# Fitting a minibinder to a Solanum zinc-binding domain protein

The surface this binder covers is mostly helical, with a patch of tryptophans, neighboring leucines and a rim of positive charge. It belongs to a reverse transcriptase zinc-binding domain-containing protein from Solanum.

Target sequence: MKRGIVLSPRCFLCGEQAETVNHLFLHCRITGQLWRLFLNLRGIAWSMPGKITDALTSWKQAGLLAKNRGRWRIVPTSIWWTIWMERNSRCFESIENSMQQIKLNCILLLCFWCNQLLLNDPISIIDVLDSL

Starting minibinder, 83 residues: MIKLDYSKLNDDQREIAEMLEEVAKEDLFDAIGVFVLFVALSSERPDEKKAQEIFLKYFKLAQENPEDRVDYLLAGLAEFAEQ

Folding the sequences together gives this model.
Amino acid sequence: MKRGIVLSPRCFLCGEQAETVNHLFLHCRITGQLWRLFLNLRGIAWSMPGKITDALTSWKQAGLLAKNRGRWRIVPTSIWWTIWMERNSRCFESIENSMQQIKLNCILLLCFWCNQLLLNDPISIIDVLDSL
Amino acid sequence: MIKLDYSKLNDDQREIAEMLEEVAKEDLFDAIGVFVLFVALSSERPDEKKAQEIFLKYFKLAQENPEDRVDYLLAGLAEFAEQ
């Protein structure tokens, strides 16, 4: 991304700095807990790149040995949509979900995207998590 | 398929549309994440469920028509922008 796109003067999730696209989706302390959720399932050491496109490329490389690479490739999407929805919940509805609920919502959304995009048959949350 | 009218986009939306073009040429699944960036820039109060529905429609068309996949995903941006 050629420049930092500013969404808000202050991040609605962490409250600690300007809400740019790169901060919200890559570097925010709250968003980082979602990225670590999935990395910890595989015990992967991974560093967040500075740019969106580099993050997508690097994530795919981190998952080359995943049990199901198709599902692994959808994880960034689930994180980003979950984060955007939580940000809007706080900004427009004054509803702040707990970190535990945000993580659950992300896992539910991952299962939804996997079912919509990859498979003919529905799969369970447990199946998705076991296969990453 | 409808076409994205770049003259109606602000500079930030145009940058994201160009990013979608680059990303979708190489990996269709990366386009899902980039689509949310466009949604974030298009409305202060976007309808996230509608955006996901529009994206799913055009993602499936892009999967079915690999030669035209960028055009189908840009059509998704165009349909969302008309909301």

Nothing here was measured: all structures and effects on binding are a model's predictions. Each design makes substitutions in the template, the best binder so far.

## The tryptophan patch and the charged rim

Problem: In binder helix 3, Glu48 touches the target's Met85 and hydrogen-bonds to Asn88, while Gln52 meets Trp81 and Trp113. What does E48Y/Q52I do?

Solution: The pair is predicted to be harmless, and the template stays. Tyr48 adds target Trp81 and Trp84, and Ile52 adds Phe112, but packing lost elsewhere on Trp84 may offset this.

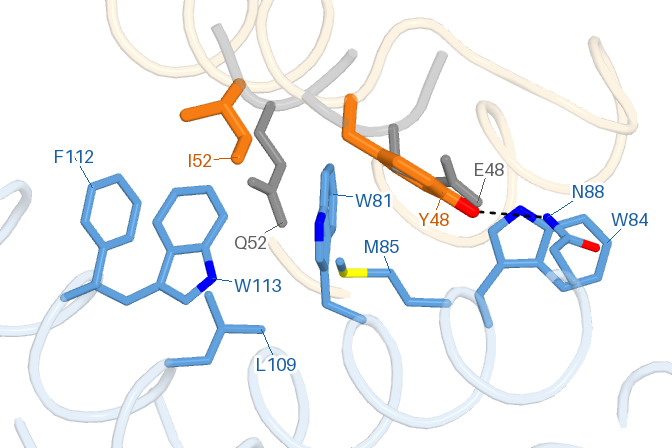
E48Y/Q52I (old side chains gray, new orange) beside target Trp81, Trp84 and Trp113 (blue). Dashes in these pictures mark polar contacts in a single prediction; the discussion ignores those that don't recur across predictions.

Problem: The binder's Glu15, in helix 1, touches target Lys2 and pairs with Arg3; its loop residue Asp27 forms salt bridges with Lys60 and Arg73. How does E15N/D27N fare?

Solution: It is predicted to impair binding. Asn15 has no lasting contact, and Asn27 only rests against target Arg73. Lost charge pairing is the likely cost.

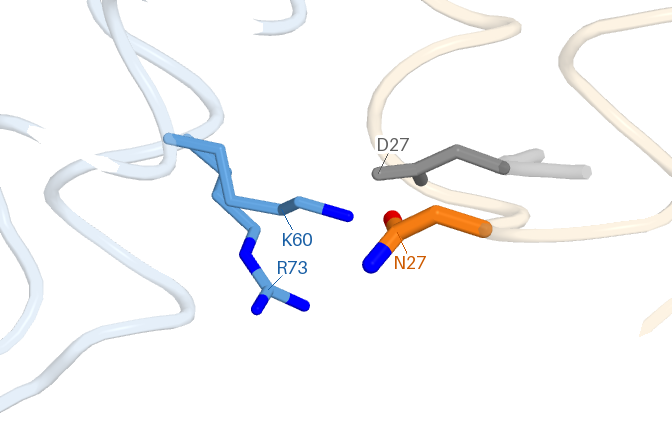
D27N beside target Lys60 and Arg73.

Problem: Asp30, in binder helix 2, touches target Leu56 and pairs with Lys60; Ala51, in helix 3, meets Trp81. What follows from D30L/A51L?

Solution: This design is computed to be favorable and becomes the template. Leu30 lies against target Leu56, Lys60 and Arg73, while Leu51 keeps Trp81. Leucine plausibly suits the carbon stems of lysine and arginine, though either substitution could be responsible.

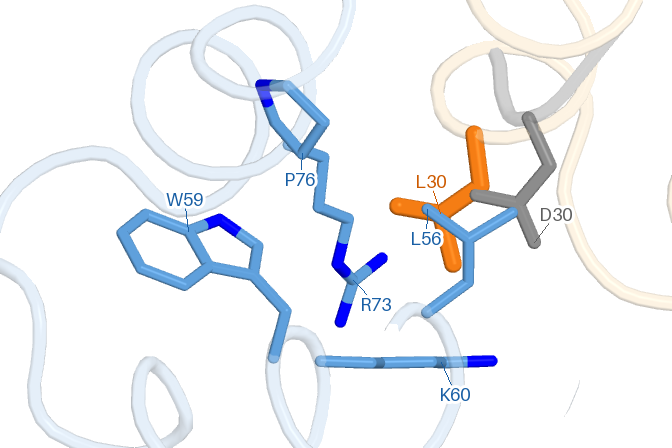
D30L among target Leu56, Lys60 and Arg73.

## Binder helix 2 and its flanking loops

Problem: Binder Val36 sits against target Trp80 and Trp81, while Asp71, in helix 4, makes no stable contact. Does V36I/D71E matter?

Solution: The computed effect is neutral, so the template stays. Ile36 meets the same tryptophans and Glu71 remains unengaged, suggesting the extra carbons add little.

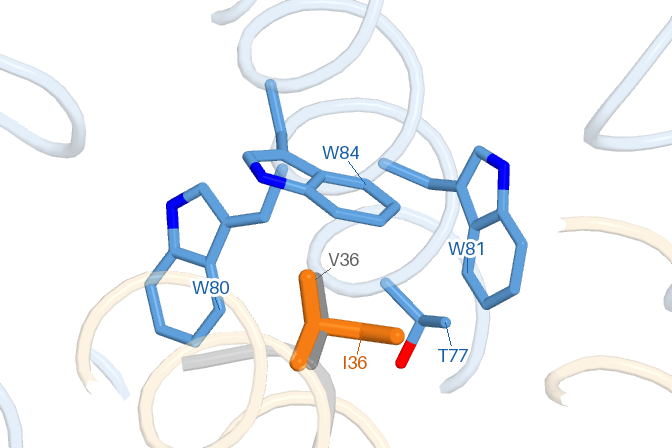
V36I beside target Trp80 and Trp81.

Problem: The binder's Asp27 still bridges target Lys60 and Arg73. What about D27Q alone?

Solution: The substitution is predicted to destabilize the complex. Gln27 touches target Arg73 but forms neither salt bridge, which points to negative charge as the useful feature.

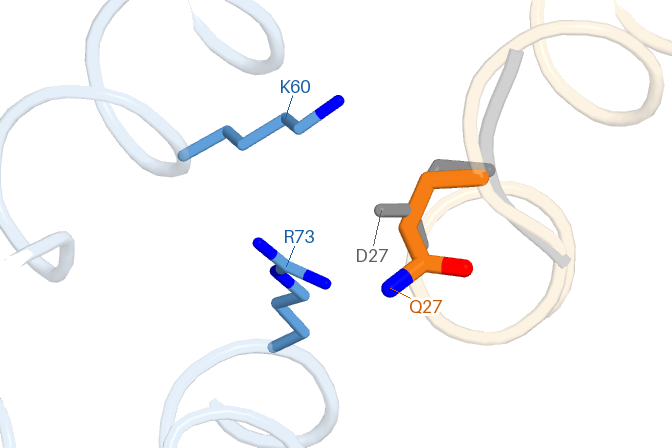
D27Q with target Lys60 and Arg73.

Problem: Glu26, in binder helix 1, grazes target Lys60; Phe29, in helix 2, contacts Arg73, Ile74 and Leu118. What does E26D/F29Y change?

Solution: It is predicted to be harmless but is not carried forward. Both residues keep their partners, so the added hydroxyl appears to be accommodated.

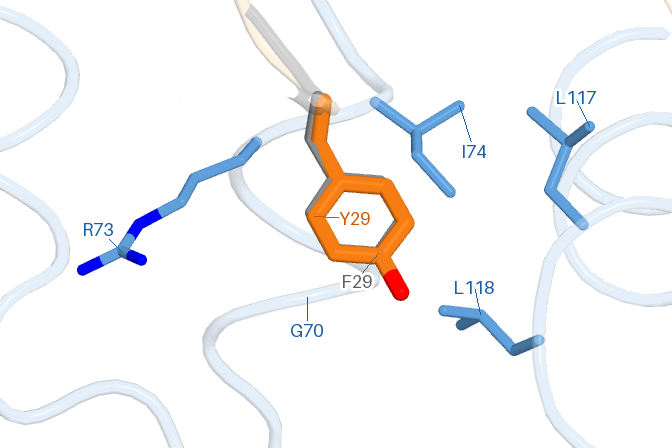
F29Y near target Arg73, Ile74 and Leu118.

Problem: Binder Leu30 spans target Leu56, Lys60 and Arg73, and Gln52 meets Trp81, Phe112 and Trp113. How does L30V/Q52F compare?

Solution: It is predicted to be very harmful. Phe52 keeps the same aromatic neighbors, while Val30 loses target Lys60. Valine's shorter reach may be to blame, though phenylalanine's bulk could contribute.

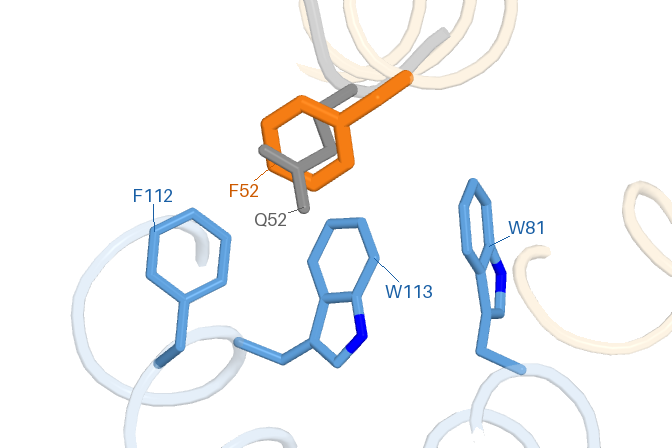
Q52F among target Trp81, Phe112 and Trp113.

Problem: Leu37, in binder helix 2, nestles against target Phe25, Ile52 and Trp80; loop residue Arg45 touches Phe92 and pairs with Glu93. What comes of L37Y/R45M?

Solution: The result is computed to be strongly unfavorable. Tyr37 trades target Trp80 for Val21, and Met45 touches Asn88 and Phe92 without the salt bridge. A hydroxyl in greasy surroundings and the missing charge could both hurt.

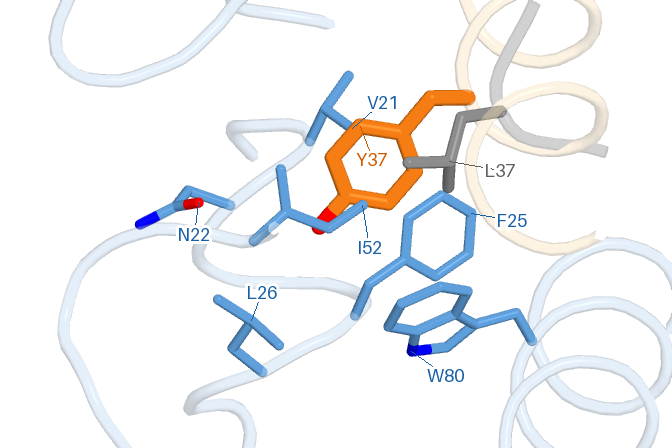
L37Y among target Val21, Phe25, Ile52 and Trp80.

## Around the target's Thr77 and Ile5

Problem: In binder helix 2, Gly33 makes a backbone hydrogen bond to target Thr77, and Val39 has no regular partner. What happens with G33L/V39W?

Solution: Binding is predicted to be severely impaired. Leu33 reaches target Ile52 and Trp80, and Trp39 reaches Trp84, but glycine's hydrogen bond disappears, as does binder Asp27's bridge to Lys60. The added bulk may displace the helix.

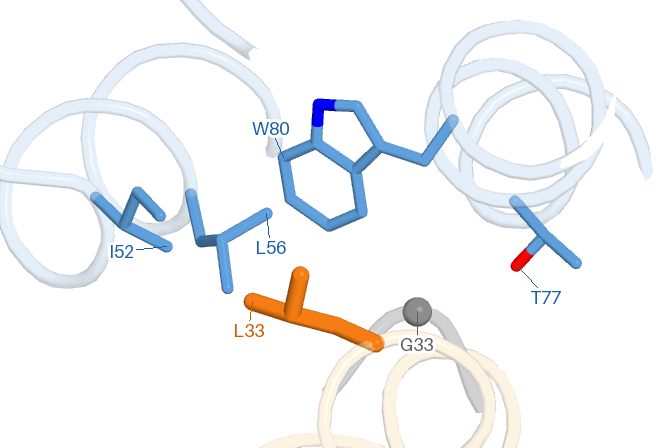
G33L near target Ile52, Thr77 and Trp80.

Problem: Asp12, in binder helix 1, leans on Ile5 in a target loop. What is the effect of D12Y?

Solution: It is predicted to be harmful. Tyr12 still touches target Ile5, but binder Ile16 shifts from Ile5 to Met1. Losing an acid near the target's basic N-terminus may also matter.

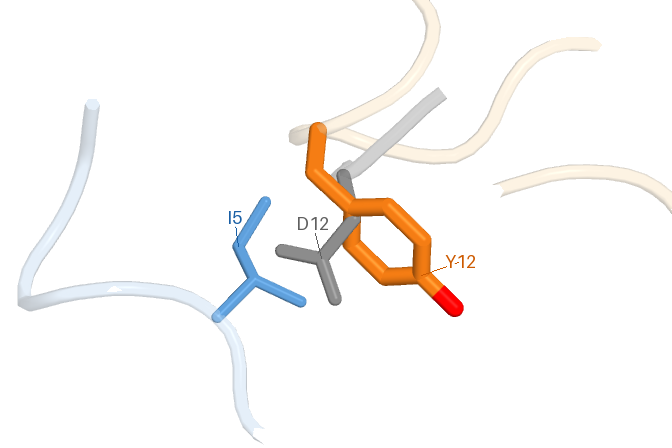
D12Y beside target Ile5.

Problem: Binder Ile32 touches target Thr77, the hydrogen-bond partner of Gly33. How does I32V/G33Y do?

Solution: This pair is predicted to destabilize the complex greatly. Val32 keeps target Thr77 and Tyr33 meets Leu56 and Trp80, while binder Met19, Val23 and Leu30 lose contacts. The ring probably wedges the surfaces apart.

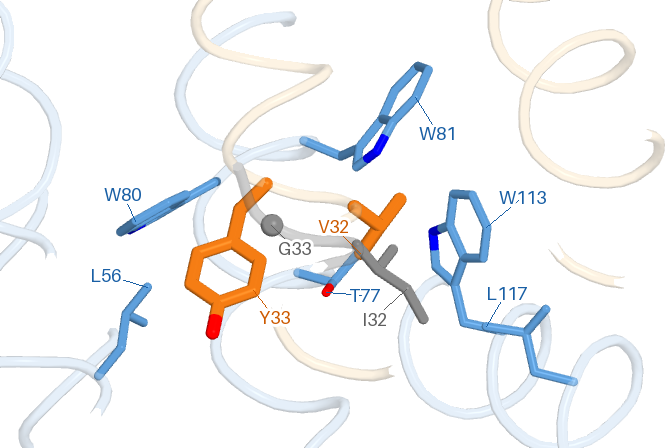
I32V/G33Y near target Leu56, Thr77 and Trp80.

Problem: And G33H alone, replacing the binder glycine that bonds to target Thr77?

Solution: It is computed to be highly unfavorable. His33 hydrogen-bonds to target Thr77 and touches Leu56, Pro76 and Trp80, yet binder Met19, Val23 and Leu30 again lose contacts. Glycine, lacking a side chain, seems to permit a close approach that new contacts cannot replace.

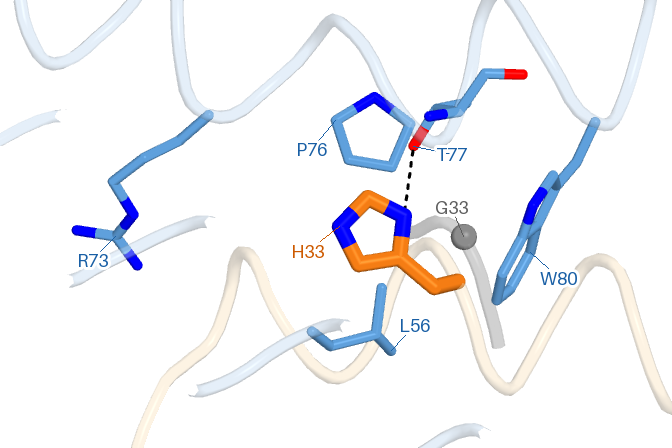
G33H among target Leu56, Pro76, Thr77 and Trp80.

## The target's leucine patches

Problem: Binder Phe29 lies against target Arg73, Ile74 and Leu118, and Leu51 against Trp81. Where does F29E/L51V land?

Solution: Predicted binding is essentially unchanged, and the template stays. Glu29 loses target Leu118 but keeps the others, and Val51 retains Trp81. Neither position seems to require a large hydrophobic group.

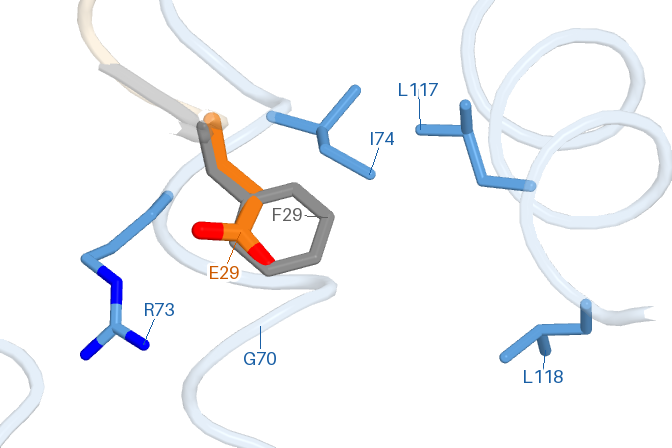
F29E near target Arg73, Ile74 and Leu118.

Problem: Ile32, in binder helix 2, contacts only target Thr77. What does I32M do?

Solution: It is predicted to improve binding, and this design becomes the template. Met32 keeps target Thr77 and extends to Trp113 and Leu117. Its longer, flexible chain likely fills space that branched isoleucine covers poorly.

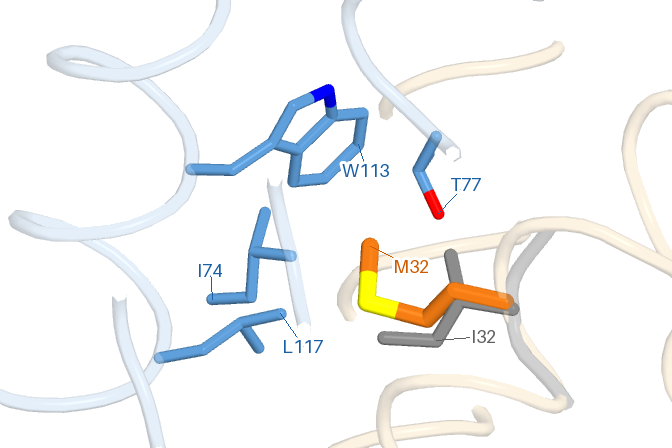
I32M among target Thr77, Trp113 and Leu117.

Problem: Binder Phe29 meets target Arg73, Ile74 and Leu118, while Met32 spans Thr77, Trp113 and Leu117. What about F29W/M32I?

Solution: The combination is predicted to impair binding sharply. Trp29 adds target Leu117, but Ile32 retreats to Thr77 alone. Removing methionine probably explains some of the loss; tryptophan's share is uncertain.

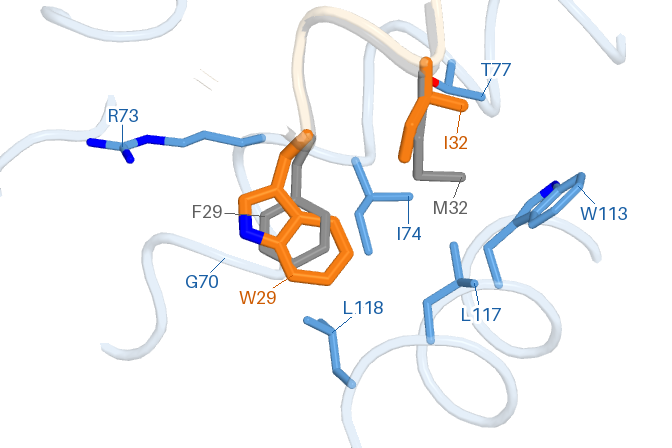
F29W/M32I near target Ile74, Trp113, Leu117 and Leu118.

Problem: Val23, in binder helix 1, touches target Leu56; Val34, in helix 2, only brushes Leu56 and Trp80. How does V23F/V34M fare?

Solution: The pair is computed to be unfavorable. Phe23 adds target Thr53 and Met34 reaches Ile52, so the contacts do not explain the decline.

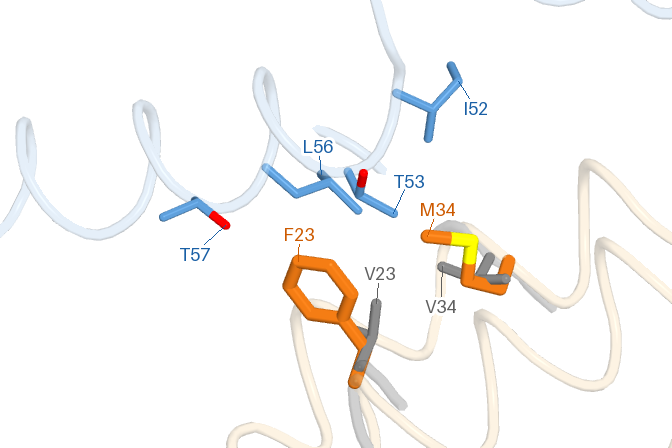
V23F/V34M beside target Ile52, Thr53 and Leu56.

## The whole interface

The best design carries D30L/I32M/A51L and is predicted to bind far better than the start.

Final sequence: MIKLDYSKLNDDQREIAEMLEEVAKEDLFLAMGVFVLFVALSSERPDEKKLQEIFLKYFKLAQENPEDRVDYLLAGLAEFAEQ

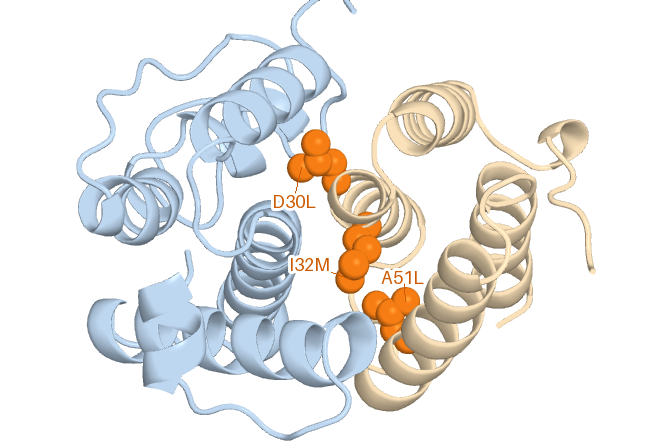
The final complex, target pale blue and binder pale orange, with D30L/I32M/A51L as orange spheres.

The predictions favor a binder whose helix 2 lies close against the target, with glycine at 33 and methionine at 32 reaching target Trp113 and Leu117. They also favor leucines at binder positions 30 and 37, though these were only varied alongside other substitutions. Around that hydrophobic center, they favor Asp27 facing target Lys60 and Arg73, along with Asp12 and, less certainly, Glu15 and Arg45 on the binder.

Binder positions 29, 36, 48 and 51 appear to tolerate some variety. The changes to avoid are bulk at 33, a neutral amide at 27, and larger side chains that gain contacts at their neighbors' expense.